# Mutations in a minibinder against a BLUF domain-containing protein

The target is a BLUF domain-containing protein from Caulobacterales.

Target sequence: MTDPLARRGLYRLIYASRAADPAAIDETLRAVVASSIQNNRIDDITGFLAAGEGRFLQVLEGPGQTVAQAYERIGADPRHDEIVLIADGPAERRLFSDWNMGQRRLAAEDASALSEVGLEHFTPAGLDEERAIRLLSLLGARHLR

Starting binder sequence: MSFLFQYVAEPFRRVVKSLKNLSEERLRELFNERAKEYHGRRKFAPEYLERNFRYFLDWVRSQ

Here is the predicted structure of the unmutated complex.
């Protein structure tokens, strides 16, 4: 029997977290991005990281083992906490592949994107998979312009 | 399958048939204890937990 838990092929993982020091959110954002792609070939991990109101929402896409290792490194980083895994699983295709790791610091104009997923403030830990992907897609489109 | 399901299911692979007659509530207790062990500093969205519990239940019942 093929092991249904195999981690080969394309995988997607979405999590939310809280910056341990909101005053250092830009430095923390850069560090989380670096941890996401550390020690991987270009294009092994793709995704998007949104930051705002002291919180992060990130999607990681790539080979399952690579995503697992990236998530462990991210989870061990003391610069953020309250890590909530929103979704993970096999994926048919990349959704966030325009950059190794796109990133956006939320701004006032992003209020409409938050509204579309039922949020008044950036509190991504309460999102389900569908709404998290929708929000990241909306923010990713604004990032690319 | 998700990373959580993999962690939860692993210790039961050889004995899953012994779980088949347990109630859904008892199986949820077992699942939640394993998910808590996996938790560390991490938490899970409620929908994610529920979906993975349903996978665990279906897996047990299909044996």
């Amino acid at each position: 029997m093929t092991d249904p838990l195999a981690r080969r092929g394309l995988y997607r993982l979405i999590y939310a977290s809280r910056a341990a020091d909101p005053a250092a959110i830009d430095e923390t954002l850069r560090a989380v991005v670096a941890s996401s792609i550390q020690n991987n070939r270009i294009d092994d991990i793709t995704g998007f990281l949104a930051a705002g109101e002291g919180r992060f929402l990130q999607v990681l896409e790539g080979p399952g083992q690579t995503v697992a290792q990236a998530y462990e490194r991210i989870g061990a980083d003391p610069r953020h906490d309250e890590i909530v895994l929103i979704a993970d699983g096999p994926a048919e295709r990349r959704l966030f592949s325009d950059w190794n790791m796109g990133q956006r610091r939320l701004a006032a104009e992003d209020a409409s994107a938050l509204s579309e997923v039922g949020l008044e403030h950036f509190t991504p830990a309460g999102l389900d998979e569908e709404r998290a992907i929708r929000l990241l897609s909306l923010l990713g489109a604004r990032h690319l312009r | 399958m998700s990373f959580l399901f993999q962690y939860v299911a692993e210790p039961f692979r050889r004995v899953v048939k012994s779980l088949k007659n347990l109630s859904e509530e008892r199986l949820r207790e077992l699942f939640n204890e394993r998910a808590k062990e996996y938790h560390g500093r991490r938490k899970f969205a409620p929908e994610y937990l529920e979906r993975n519990f349903r996978y665990f239940l279906d897996w047990v019942r299909s044996q």

All structures and effects on binding described here are computed predictions, not laboratory measurements.

## 1. Binder Ser2 and Arg41

When serine 2 to tyrosine and arginine 41 to phenylalanine enter the binder, predicted affinity falls, and the starting design remains the reference. Both are loop positions: Ser2 grazes target Tyr11 and Asp88, while Arg41 hydrogen-bonds to the backbone of target Gly75 and His80. A phenylalanine side chain cannot make those bonds, which may contribute, but the variant cannot be placed reliably on the target.

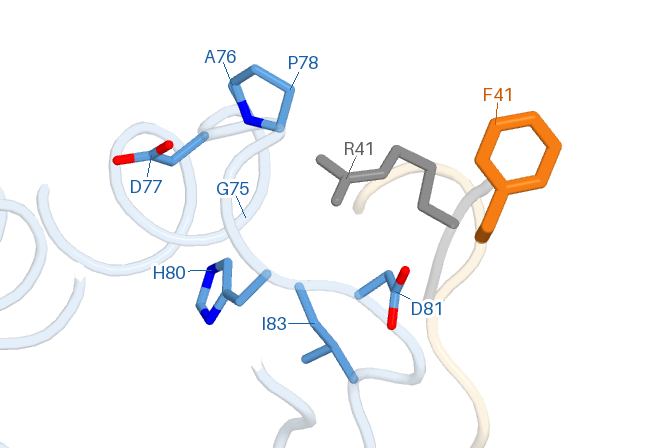
Binder arginine 41 (gray) to phenylalanine (orange), with target residues including Gly75 and His80 in blue. Only one of the repeated predictions is pictured each time, with dashes for its possible hydrogen bonds; only those that persist from model to model count as bonds in the text.

## 2. Binder Gln6 and Arg51

If glutamine 6 to tyrosine and arginine 51 to valine are applied, binding is expected to stay roughly flat, and neither is kept. Gln6, in helix 1, rests against target Leu5, and Arg51, in helix 4, forms a salt bridge with target Glu129. Valine has no charge, so the bridge may be dispensable here, although the new contacts are uncertain.

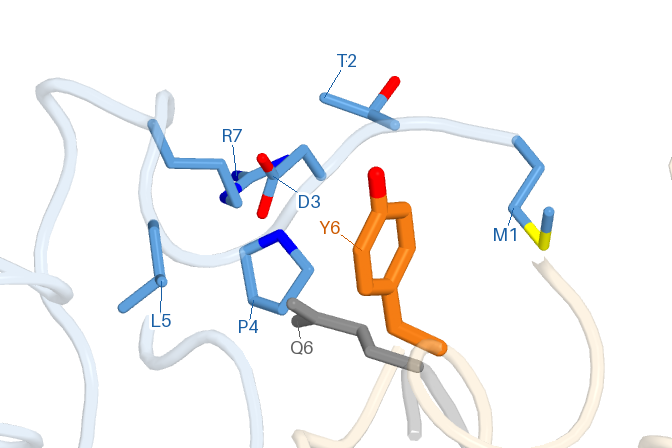
Binder glutamine 6 to tyrosine, near target Pro4, Leu5 and Arg7.

## 3. Binder Ala45 and Glu47

Were the binder to take on alanine 45 to tyrosine and glutamate 47 to histidine, the predicted result would be weaker binding, so the reference stands. Loop residue Ala45 pairs its backbone with target Leu85 and touches Ile86, while Glu47, in helix 4, lies against the like-charged target Asp128. Crowding by tyrosine might outweigh any relief of repulsion, but no dependable structure confirms this.

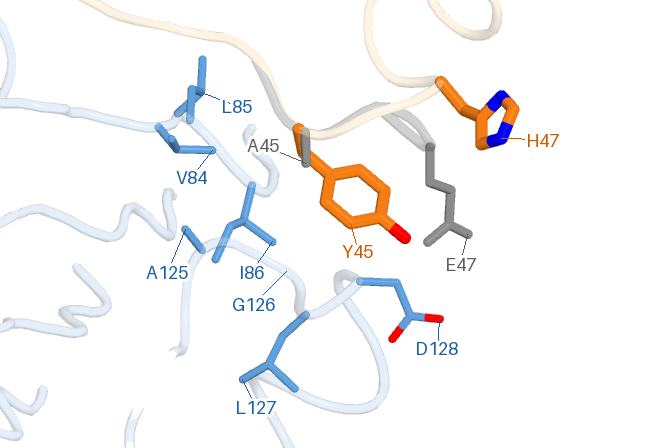
Binder alanine 45 to tyrosine and glutamate 47 to histidine, near target Leu85, Ile86 and Asp128.

## 4. Binder Phe3 and Phe5

The variant with phenylalanine 3 to isoleucine and phenylalanine 5 to threonine is predicted to be less able to bind and is dropped. In helix 1, Phe3 nestles against target Tyr11, Leu13 and Ala68, whereas Phe5 has no lasting contact. The new arrangement is unresolved, but isoleucine may cover that patch less well than a ring.

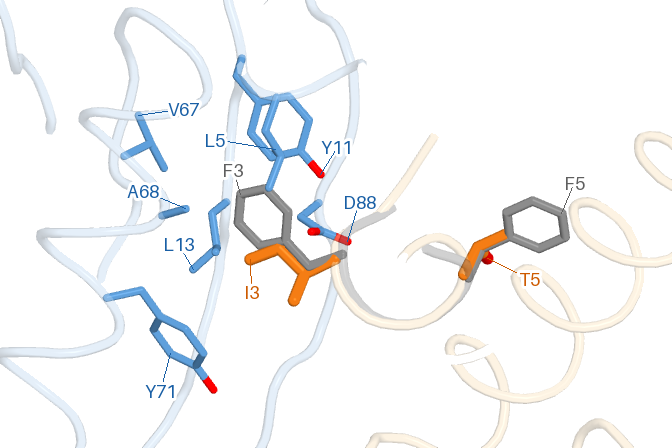
Binder phenylalanine 3 to isoleucine and phenylalanine 5 to threonine, near target Tyr11, Leu13 and Ala68.

## 5. Binder Ser2 and Gln6

If the binder undergoes serine 2 to glutamine and glutamine 6 to histidine, the complex is expected to form less readily, so both are discarded. The original residues brush target Tyr11 and Asp88 and lean on target Leu5, respectively. With no reliable placement of the variant, these modest contacts do not explain the loss.

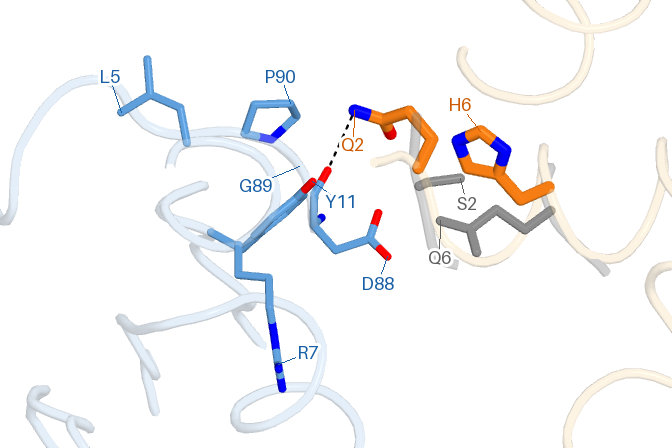
Binder serine 2 to glutamine and glutamine 6 to histidine, near target Leu5, Tyr11 and Asp88.

## 6. Binder Phe44 and Arg51

The variant with phenylalanine 44 to arginine and arginine 51 to leucine shows reduced predicted binding and is set aside. Loop residue Phe44 lies against target Leu85, a nonpolar partner that probably suits arginine poorly. Leucine also cannot keep the salt bridge to target Glu129. Either change could matter, and the new geometry is uncertain.

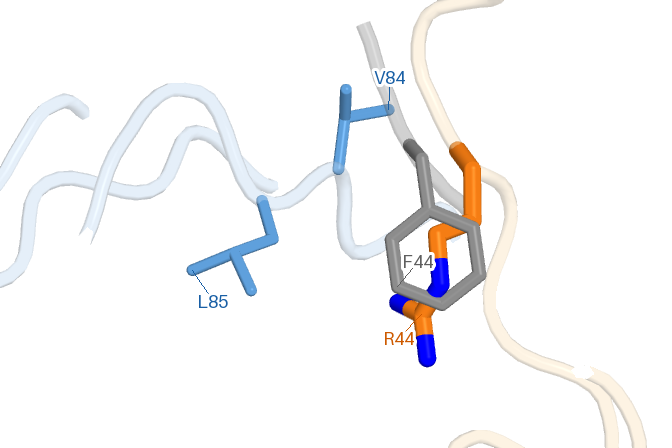
Binder phenylalanine 44 to arginine, beside target Val84 and Leu85.

## 7. Binder Lys43 and Ala45

When lysine 43 to glycine and alanine 45 to proline are introduced, computed affinity falls, leaving the reference unchanged. Both loop residues form backbone hydrogen bonds with a target strand, Lys43 at Ile83 and Leu85, and Ala45 at Leu85. Glycine adds flexibility and proline lacks an amide hydrogen, so this pairing may suffer, though the variant's contacts are unresolved.

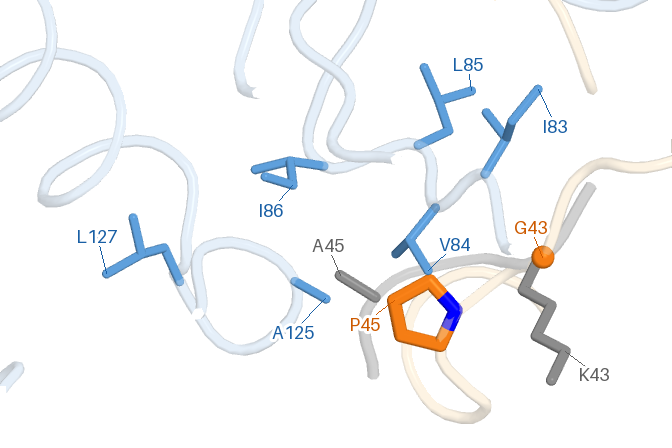
Binder lysine 43 to glycine and alanine 45 to proline, along target Ile83 through Ile86.

## 8. Binder Phe3 and Phe44

If phenylalanine 3 to tyrosine and phenylalanine 44 to glutamine are applied, binding is predicted to go down, and neither is retained. The mutations bring polar groups to largely nonpolar contacts, around target Leu13 and Ala68 for Phe3 and target Leu85 for Phe44. That mismatch is a plausible cause, though no trustworthy structure shows it.

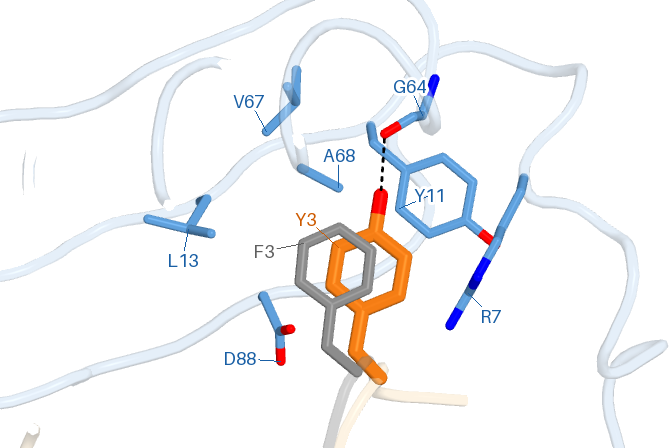
Binder phenylalanine 3 to tyrosine, near target Tyr11, Leu13 and Ala68.

## 9. Binder Arg41 and Tyr48

Were the binder to take on arginine 41 to tryptophan and tyrosine 48 to methionine, predicted binding would change little, so the reference stays. Tyr48, in helix 4, covers target Leu85 through Asp88 and hydrogen-bonds to Asp88. Methionine might preserve some packing, and tryptophan, like arginine, could donate a hydrogen bond to the target backbone, but their placement is uncertain.

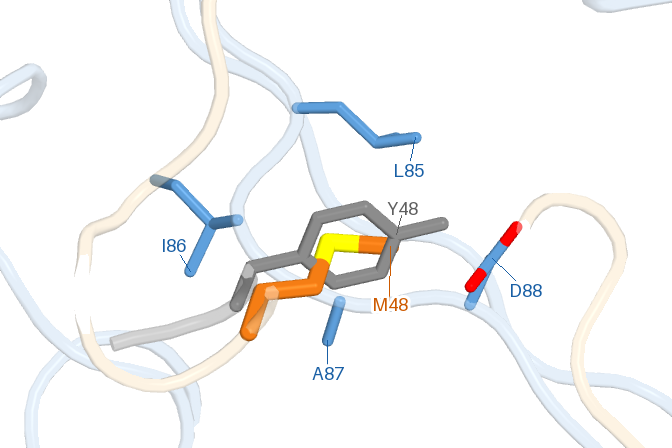
Binder tyrosine 48 to methionine, beside target Leu85 through Asp88.

## 10. Binder Ser2 and Lys43

The variant with serine 2 to threonine and lysine 43 to glutamine is predicted to be better able to bind and becomes the reference. Thr2 settles against target Asp88, which serine only skims, and Gln43 keeps the backbone bonds to target Ile83 and Leu85. Threonine's extra methyl group may improve the fit, but this step does not separate the mutations.

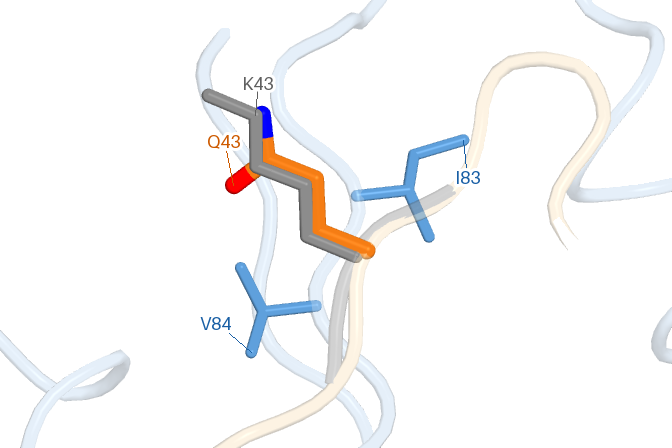
Binder lysine 43 to glutamine, beside target Ile83 and Val84.

## 11. Binder Met1, Tyr7 and Glu47

If the binder undergoes methionine 1 to serine, tyrosine 7 to histidine and glutamate 47 to alanine, the complex is expected to form more readily, and all three carry forward. Ala47 contacts target Asp128, whereas Glu47 has no stable contact in the step 10 reference. Removing a negative charge near that aspartate may help. At the binder's tip, Ser1, like methionine, only grazes the target around Tyr11 and Pro90, and position 7 in helix 1 remains without a steady partner.

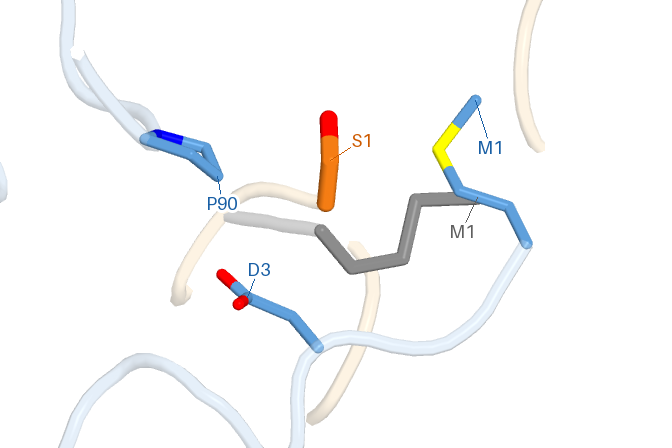
Binder methionine 1 to serine, near target Met1, Asp3 and Pro90.

## 12. Binder Gln43 and Ala47

The variant with glutamine 43 to glycine and alanine 47 to glycine shows reduced computed binding and is not kept. Gly43 retains the backbone pairing but gives up packing against target Val84, and Gly47 loses target Asp128. Binder Tyr48 also parts from target Ile86, and binder Arg51 from target Glu129, suggesting that glycine loosens the loop and helix 4.

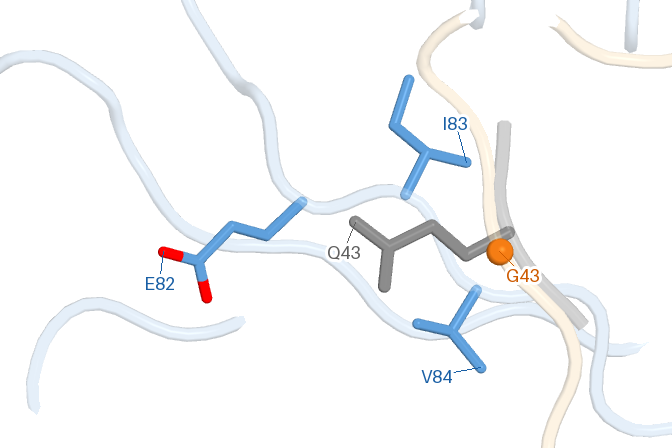
Binder glutamine 43 to glycine, beside target Glu82, Ile83 and Val84.

## 13. Binder Pro11 and Arg42

When proline 11 to threonine and arginine 42 to tryptophan enter the binder, predicted affinity rises sharply, giving a new reference. Loop residue Arg42 touches target Tyr71 and Ile83 and forms a salt bridge with Glu72. Trp42 trades that bridge for broad packing against target Tyr15, Tyr71, Ile74, Gly75, Ile83, Val84 and Leu85, plus a hydrogen bond to the Tyr71 backbone. Its large ring appears to fill a mostly hydrophobic pocket.

Binder Phe3 also gains packing against target Tyr71 and Asp88. Position 11 has no lasting target contact before or after, although removing proline could stabilize helix 1.

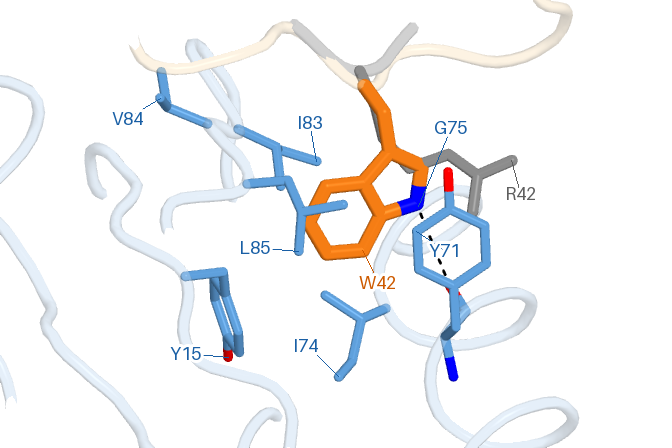
Binder arginine 42 to tryptophan, among target Tyr15, Tyr71, Ile74, Ile83 and Leu85.

## 14. Binder Arg41 and Phe44

If arginine 41 to glycine and phenylalanine 44 to leucine are applied, binding is predicted to drop steeply, and both are rejected. Gly41 loses arginine's hydrogen bonds to the backbone of target Gly75, Asp77 and His80, while Leu44 still meets target Leu85. Binder Trp42 loses its bond to target Tyr71 and its contact with Val84, and binder Thr2 leaves target Asp88. Arg41 may therefore brace the loop, though Leu44 could share responsibility.

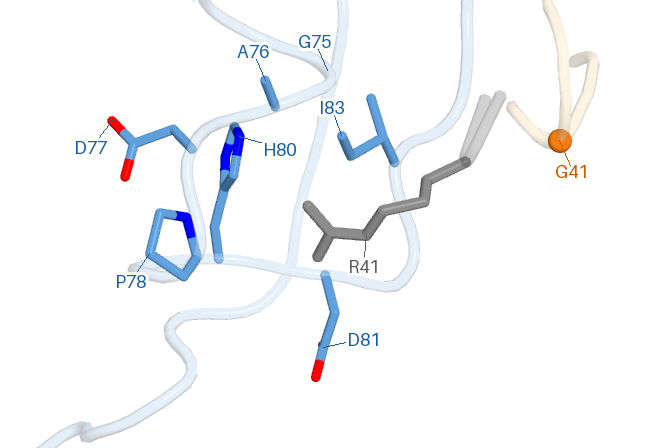
Binder arginine 41 to glycine, near target Gly75, Asp77 and His80.

## 15. Binder Tyr38, Trp42 and Tyr55

Were the binder to take on tyrosine 38 to phenylalanine, tryptophan 42 to arginine and tyrosine 55 to glutamate, the predicted result would be a large loss of binding, so the reference holds. Arg42 regains the salt bridge to target Glu72, but its packing shrinks to Tyr71 and Ile83. Binder Phe3 loses target Tyr71, as does loop position 38, whose contact is faint to begin with. Position 55, in helix 4, has no steady contact either way. Because binder Thr11 remains, the loss points to Trp42 as the likelier source of the gain in step 13, without isolating it.

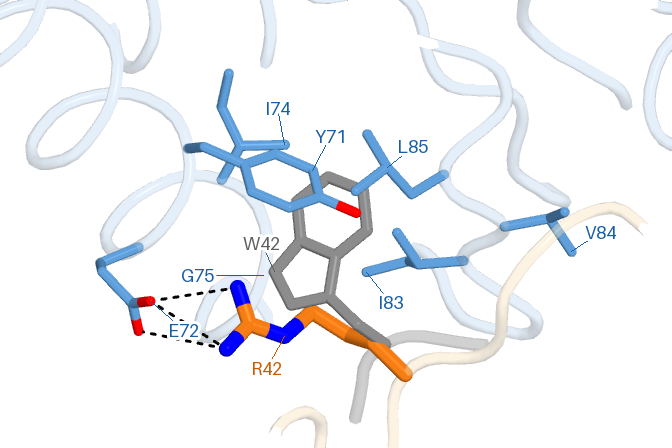
Binder tryptophan 42 to arginine, near target Tyr71, Glu72 and Ile83.

## 16. Binder Phe5, Gln6 and Tyr48

The variant with phenylalanine 5 to leucine, glutamine 6 to methionine and tyrosine 48 to glutamate is predicted to be far less able to bind and is discarded. Glu48 gives up tyrosine's strand packing and hydrogen bond and puts a negative charge near target Asp88, probably causing repulsion. Binder Ala45, Ala47 and Arg51 lose their contacts with target Ile86, Asp128 and Glu129, respectively. Helix 1 may contribute too, as position 5 shifts from target Met1 to Pro4, and position 6 from target Asp3 and Pro4 to Arg7 and Tyr11.

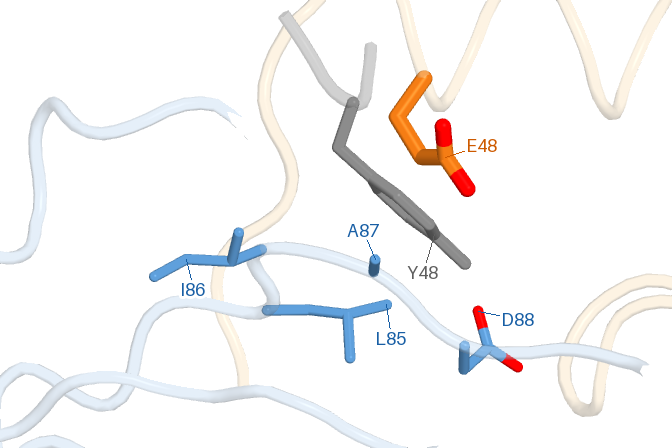
Binder tyrosine 48 to glutamate, beside target Leu85 through Asp88.

## The resulting design and the target's preferences

The best design is the reference from step 13, predicted to bind far better than the start. It carries Thr2 and Gln43 from step 10, Ser1, His7 and Ala47 from step 11, and Thr11 and Trp42 from step 13.

Final binder sequence: STFLFQHVAETFRRVVKSLKNLSEERLRELFNERAKEYHGRWQFAPAYLERNFRYFLDWVRSQ

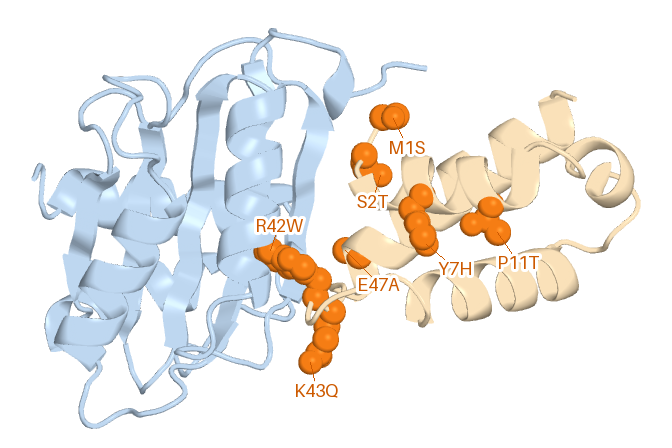
The whole final complex, with the target pale blue, the binder pale orange and side chains that differ from the start as orange spheres.

Because mutations are always combined, the preference at each position is an inference. The predictions favor tryptophan at binder position 42, filling the pocket between the target's Tyr71 helix and Ile83 strand, next to a hydrogen-bond donor such as arginine at 41. Along that strand they favor backbone pairing through binder Gln43 and a small Ala45, a nonpolar side chain at 44, and a large uncharged one such as tyrosine at 48. Binder Phe3 suits the patch around target Leu13, Thr2 suits target Asp88, and Ala47 suits target Asp128, while the need for the Arg51 salt bridge is less clear.

The predictions disfavor glycine at binder positions 41, 43 and 47, proline or a bulky ring at 45, polar replacements at 3 and 44, and acidic side chains facing target Asp88 or Asp128.